Scientist: How does a small protein grip a site that combines greasy helical side chains with a strand edge needing hydrogen bonds? That is the problem posed by this bacterial 4a-hydroxytetrahydrobiopterin dehydratase.

The target is: MVRRSTGERNIEEDKSTLSTAEVDEALASLDGWTRDGLMIQRDFVLANFSQITAFLQHVVGTIAAQNHHPDFSLDTGSRTVAVAVTTHSEGGITQADIDFAKALNAWIP

The starting 66-residue minibinder is: MSEYLRKKYEEALKKVPEEKKPEFTKLFYLLMWLVKNGVAVYVNFNDESEEAKEILKELFEELKKQ

Modelled complex:
Amino acid sequence: MVRRSTGERNIEEDKSTLSTAEVDEALASLDGWTRDGLMIQRDFVLANFSQITAFLQHVVGTIAAQNHHPDFSLDTGSRTVAVAVTTHSEGGITQADIDFAKALNAWIP
Amino acid sequence: MSEYLRKKYEEALKKVPEEKKPEFTKLFYLLMWLVKNGVAVYVNFNDESEEAKEILKELFEELKKQ
């Protein structure tokens, strides 16, 4: 089925959804974050158990402040928190995902 | 928190070294908050004894159901 493209200029750019090039540019200044399909992700390796809880407290605060939710995993033996974020309602990576990643990178261990 | 969940948490705490209990309790409440707020959460407690890991796994799976 060929979708009718009328030549009309009714194409609205979704400013919440970033192009691959825009994501790549944003990630260039976000240490540790990489694109994985429709998500961005980073592993945070913490120095000790107390730092895990301190970091998670920051994650909780970031979620509450930004009203934006990651996928989260924790391995207590390796002290690694893996965070992945996408904007499900948009079906891709948005500035909200980039802003979430920035807030996590701003945490001072 | 259901009485079942509370009992499982108390059982899990008994398997955690005394010096870790305050920070472990903090971790559990943070994880509970994340789950209750719709975050997809996966945790591997591989720095605990095998007995403690099993109890903690059951506890966390029960938390996700609520």

Colleague: The binder lays helix 2 over the greasy patch and pairs strand 1 with the target's strand. None of these binders has been made or tested; all structures and binding effects are predictions.

Scientist: Binder loop residue N46 hydrogen-bonds to target D75, T76 and G77. Is N46G predicted to strengthen or weaken binding?

Colleague: Neither; predicted binding stays about the same, and the start remains the running best. Glycine keeps only the backbone bond to target T76, suggesting the asparagine's side-chain bonds add little.

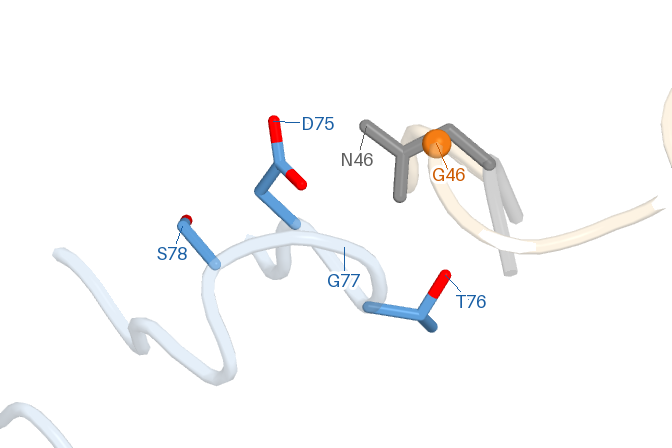
N46G near target D75, T76, G77 and S78, with the old side chain gray, the new residue orange and the target blue. Only one of the repeated predictions is pictured each time, with dashes for its possible hydrogen bonds; the description keeps to bonds found in a majority of the models.

Scientist: Binder L34, in helix 2, touches target V60 and F72. In the loops, A40 meets target D71 and F72, and D47 meets target T76 and G77. Is binding enhanced by L34M/A40V/D47T?

Colleague: No, predicted binding is diminished. Methionine adds target L56 and V59, and valine keeps alanine's contacts, but threonine makes no lasting contact. Loosening that loop may be the cost, though this trial cannot separate the edits.

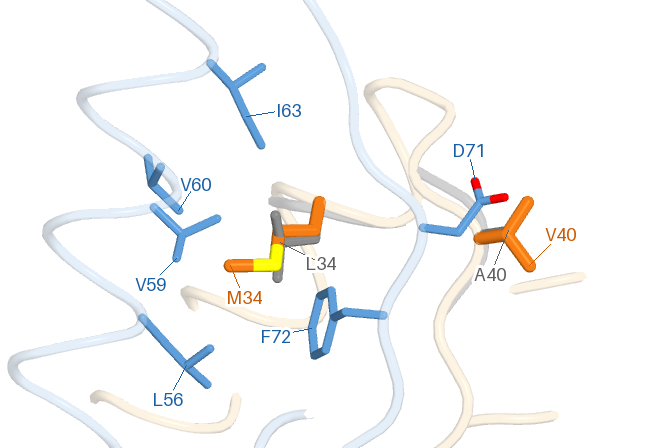
L34M and A40V with target L56, V59, V60, I63, D71 and F72.

Scientist: Does Y42N/D47V/F60E give the target a stronger partner than the running best? Binder Y42, in strand 1, pairs with target F72 and L74 and touches S73; D47 bonds to target T76; F60, in helix 3, has no steady target contact.

Colleague: No, a far weaker one is predicted. Asparagine preserves the pairing, but valine lets go of target T76 and G77. Glutamate stays off the target, and its charge may unsettle the binder's fold.

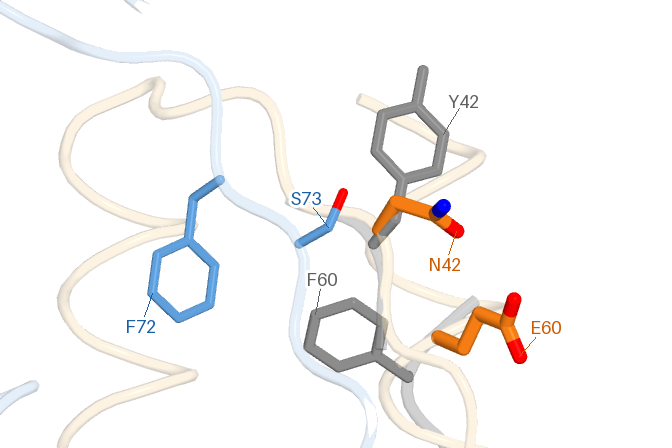
Y42N and F60E with target F72 and S73.

Scientist: Binder loop residue V39 rests against target H69 and F72. Should V39Y strengthen or weaken binding?

Colleague: It is predicted to weaken it greatly. Tyrosine also reaches target I63, but binder A40 and Y42 lose their backbone bonds to target F72. The bulky ring probably pries apart that end of the strand pair.

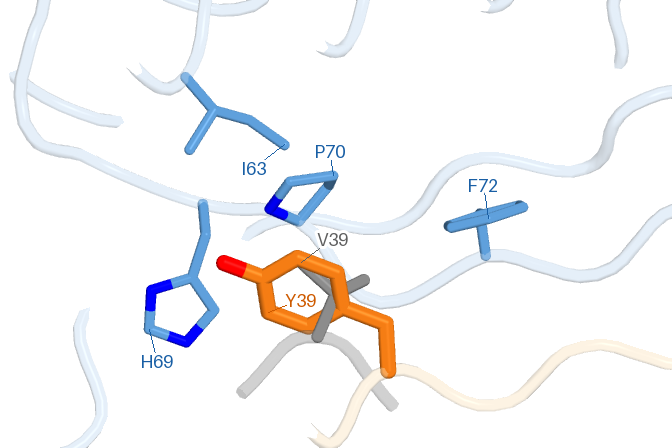
V39Y with target I63, H69, P70 and F72.

Scientist: Is binding enhanced by L34M alone, replacing the leucine against target V60 and F72?

Colleague: Yes, predicted binding is enhanced, and this becomes the running best. Methionine keeps both contacts and adds target L56 and I63; its longer, flexible chain probably fits the nonpolar surface better. That points to A40V, D47T or the combination as the earlier trouble.

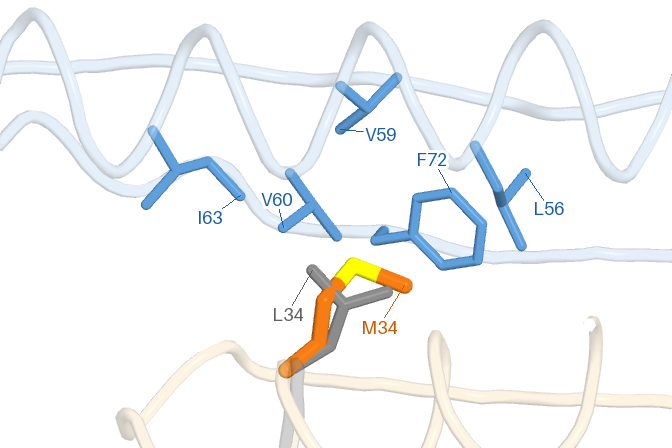
L34M with target L56, V59, V60, I63 and F72.

Scientist: With M34 carried forward, does Y42E make a stronger partner? The tyrosine lies against target S73 while its backbone pairs with F72 and L74.

Colleague: No, an equivalent one in the predictions, so the edit is not kept. Glutamate makes the same contacts, suggesting the backbone matters more here than the ring.

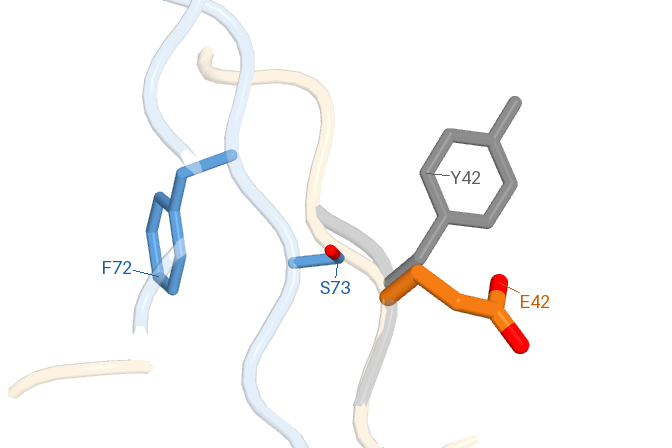
Y42E with target F72 and S73.

Scientist: Binder L30, in helix 2, touches target T53, L56, Q57 and V60, while binder A40 and Y42 pair with the target strand. Would L30P/A40K/Y42E strengthen or weaken binding?

Colleague: It is predicted to weaken it sharply. The pairing survives, but proline touches only target L56, and binder M34 loses target L56 and V60. Proline lacks the backbone NH a helix needs, making it the likeliest culprit, although it is not isolated.

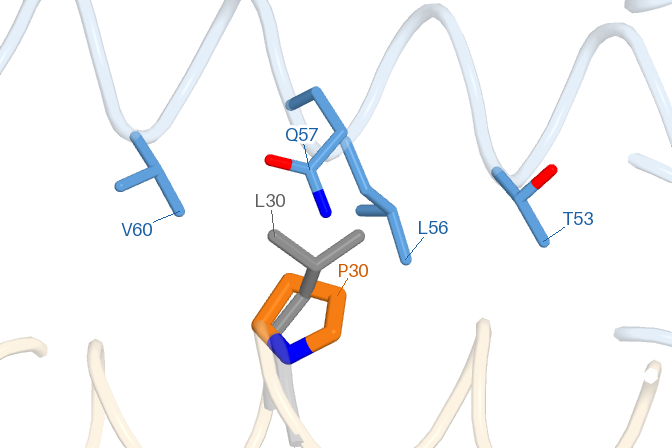
L30P with target T53, L56, Q57 and V60.

Scientist: Binder W33, in helix 2, covers target V60, I63 and A64. Does W33Y enhance binding?

Colleague: No, computed binding is diminished. Tyrosine retains only target V60, probably because its smaller ring cannot span the same patch.

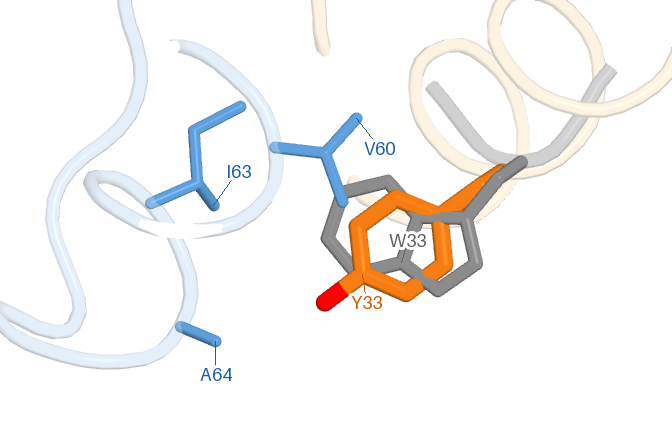
W33Y with target V60, I63 and A64.

Scientist: Binder L27, in helix 2, contacts target F49, T53 and L74; binder L30 lies on the target helix and Y42 along its strand. Does L27I/L30F/Y42K give a stronger partner?

Colleague: No, a far weaker one is predicted. The binder cannot be placed reliably, so its new contacts are unknown. Crowding by phenylalanine is one possibility, but no single edit can be blamed.

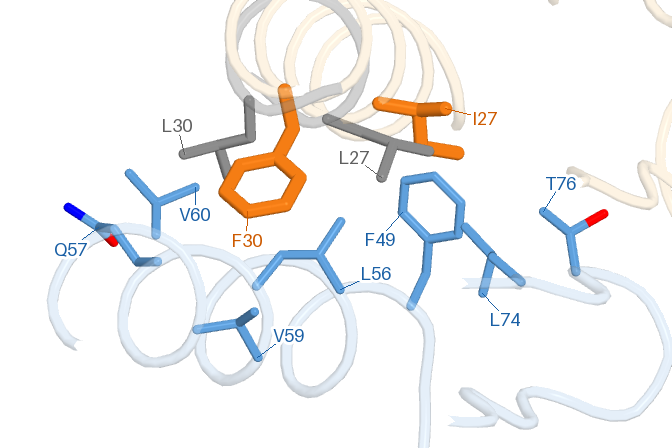
L30F and L27I, laid onto the earlier design's pose, with target F49, L56, Q57, V59, V60, L74 and T76.

Scientist: L27F replaces that same leucine against target F49, T53 and L74. Is it expected to strengthen or weaken binding?

Colleague: It is expected to weaken it. The ring trades target T53 for L56, and binder E23 and L30 also lose their hold on T53. Its bulk may shift how the helices meet.

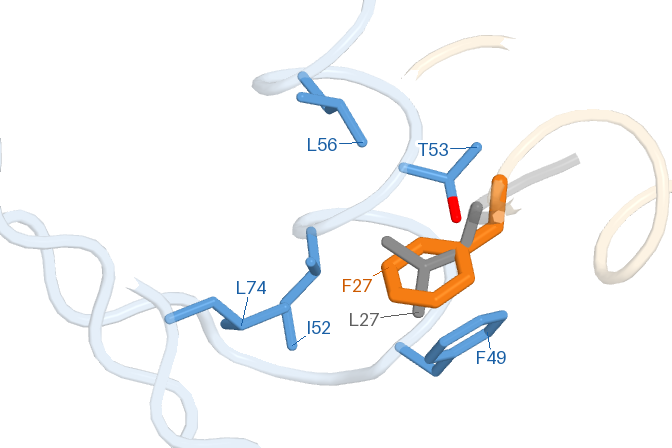
L27F with target F49, I52, T53, L56 and L74.

Scientist: Binder L31, in helix 2, touches target L56 and F72; W33 covers target V60, I63 and A64; D47 bonds to target T76. Is binding enhanced by L31Y/W33T/D47L?

Colleague: No, predicted binding is greatly diminished. The complex is too uncertain for contacts to explain why. Adding polar groups to the greasy face while removing a hydrogen-bonding loop side chain could disturb both regions.

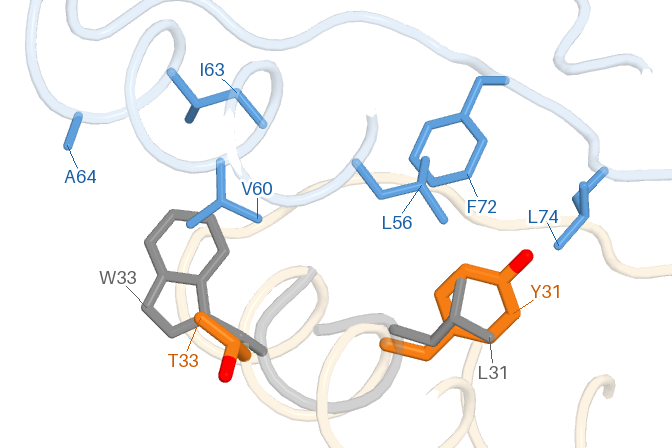
L31Y and W33T with target L56, V60, I63, A64, F72 and L74.

Scientist: Binder E23, in helix 2, leans on target F49 and hydrogen-bonds to T53. Does E23L make a stronger partner than the running best?

Colleague: No, a weaker one, as modelled. Leucine touches target F49, S50 and T53, but that packing apparently fails to replace the hydrogen bond.

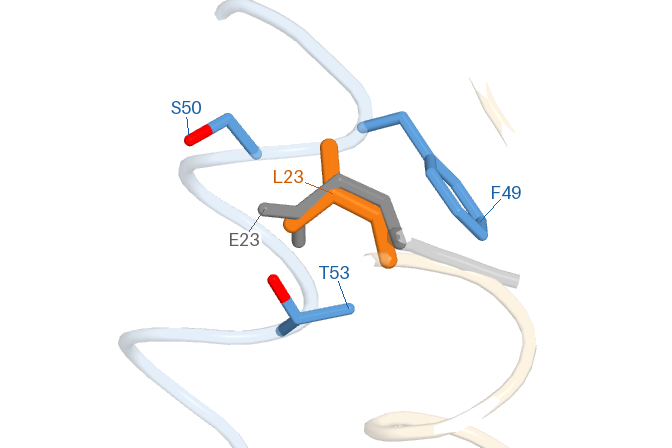
E23L with target F49, S50 and T53.

Scientist: Binder N44, in strand 1, pairs with target L74 and T76 and sits against D75. Does N44R strengthen or weaken predicted binding?

Colleague: It is predicted to weaken it. Arginine keeps the pairing and adds a salt bridge to target D75, so the contacts do not explain the result. Perhaps the bridge cannot repay the cost of immobilizing a long side chain and displacing its water.

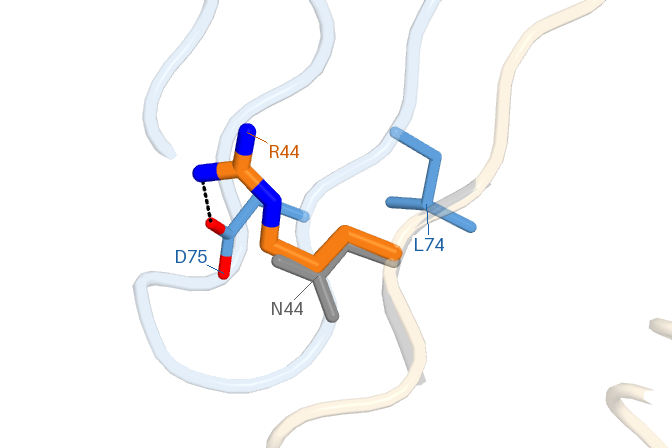
N44R with target L74 and D75.

Scientist: Binder D47 hydrogen-bonds to target T76 through both backbone and side chain. Is binding enhanced by D47N?

Colleague: No, computed binding is greatly diminished. Asparagine keeps the backbone bond and packing but loses the side-chain bond. Since the shapes are so similar, the carboxylate probably matters, which fits the setbacks in trials containing threonine, valine or leucine here.

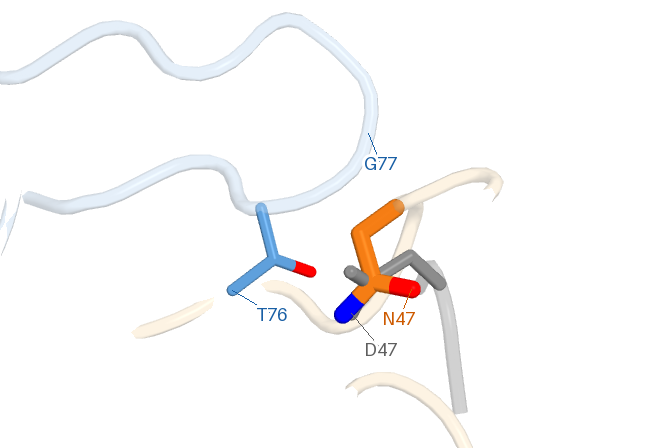
D47N with target T76 and G77.

Scientist: Binder L27 meets target F49, T53 and L74, Y42 pairs with the target strand beside S73, and K53, in binder helix 3, has no lasting target contact. Does L27I/Y42E/K53R give a stronger partner?

Colleague: Yes, a stronger one is predicted, and all three edits join the running best. Isoleucine exchanges target L74 for I52, glutamate keeps the pairing but leaves S73, and arginine stays off the target. Y42E alone is about neutral, so isoleucine's branched shape or arginine's effect within the binder may contribute, but neither is isolated.

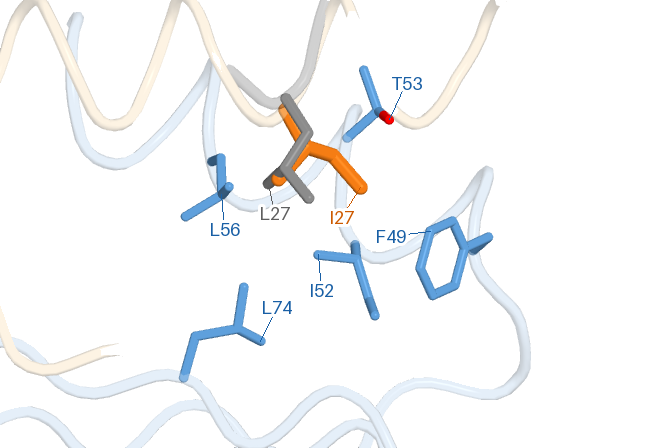
L27I with target F49, I52, T53, L56 and L74.

Scientist: Binder V35, in helix 2, makes no persistent contact with the target. Should V35I strengthen or weaken binding?

Colleague: It is predicted to strengthen it, and the edit is carried forward. Isoleucine makes no such contact either, though binder F24 now meets target F49. The effect is presumably indirect, perhaps through packing within the binder.

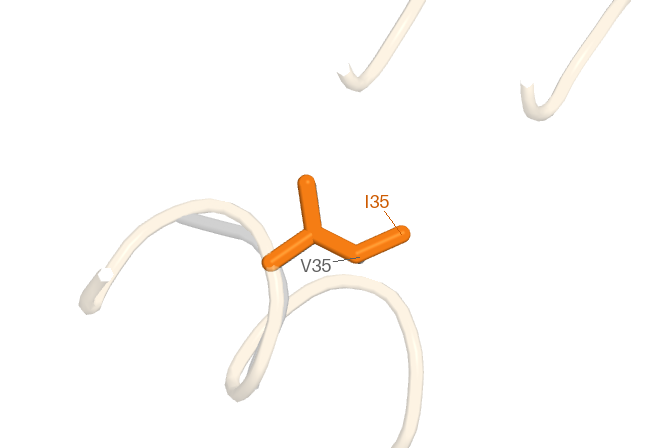
V35I, with no target residue close enough to be drawn.

Scientist: Binder W33 still spans target V60, I63 and A64. Does W33E enhance binding?

Colleague: No, predicted binding is diminished. Glutamate touches only target V60, and binder K20 and F24 lose target F49. As with tyrosine, reduced coverage is the likely cause, and a charge suits this nonpolar patch poorly.

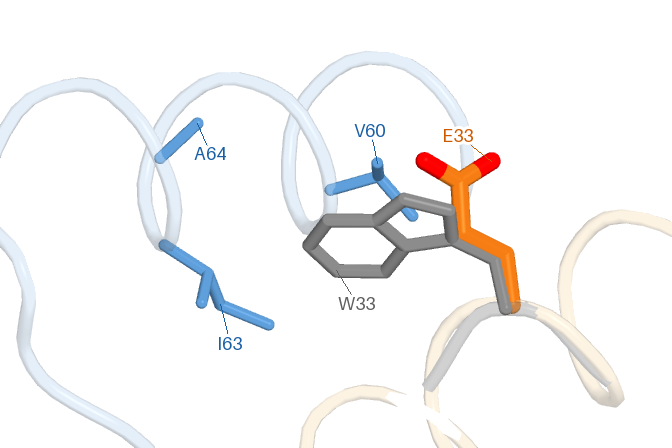
W33E with target V60, I63 and A64.

Scientist: Which design is best overall?

Colleague: The one carrying L27I/L34M/V35I/Y42E/K53R. It is predicted to bind far better than the start, with a confidently modelled interface.

Its sequence is: MSEYLRKKYEEALKKVPEEKKPEFTKIFYLLMWMIKNGVAVEVNFNDESEEAREILKELFEELKKQ

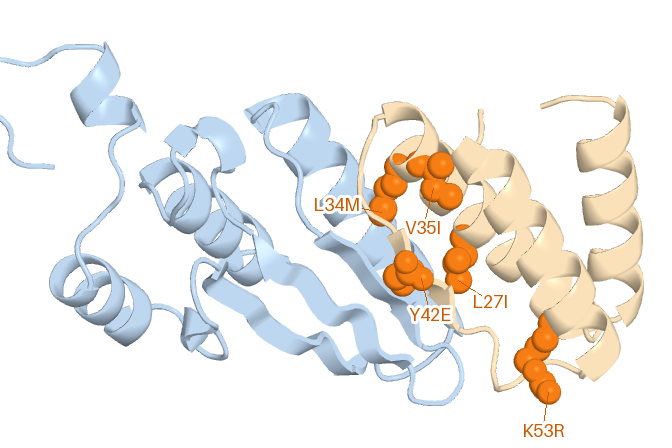
The final complex, with the target pale blue, the binder pale orange and side chains that differ from the start as orange spheres.

Scientist: What does this target want from a binder?

Colleague: The predictions favor a closely fitted nonpolar face on binder helix 2: I27 against target F49 and I52, leucines at 30 and 31 around target L56, broad W33 over target V60, I63 and A64, and flexible M34 between target V60 and F72. Binder I35 seems to help indirectly.

They also favor intact backbone pairing from binder positions 40, 42 and 44 to target F72, L74 and T76, with carboxylates at binder 23 and 47 to accept hydrogen bonds from target T53 and T76. The side chains at binder 42 and 46 appear more forgiving.

On the binder, the predictions argue against aromatic bulk at 27 or 39, smaller residues at 33, arginine at 44 and replacing D47, and, less certainly, against proline or phenylalanine at 30.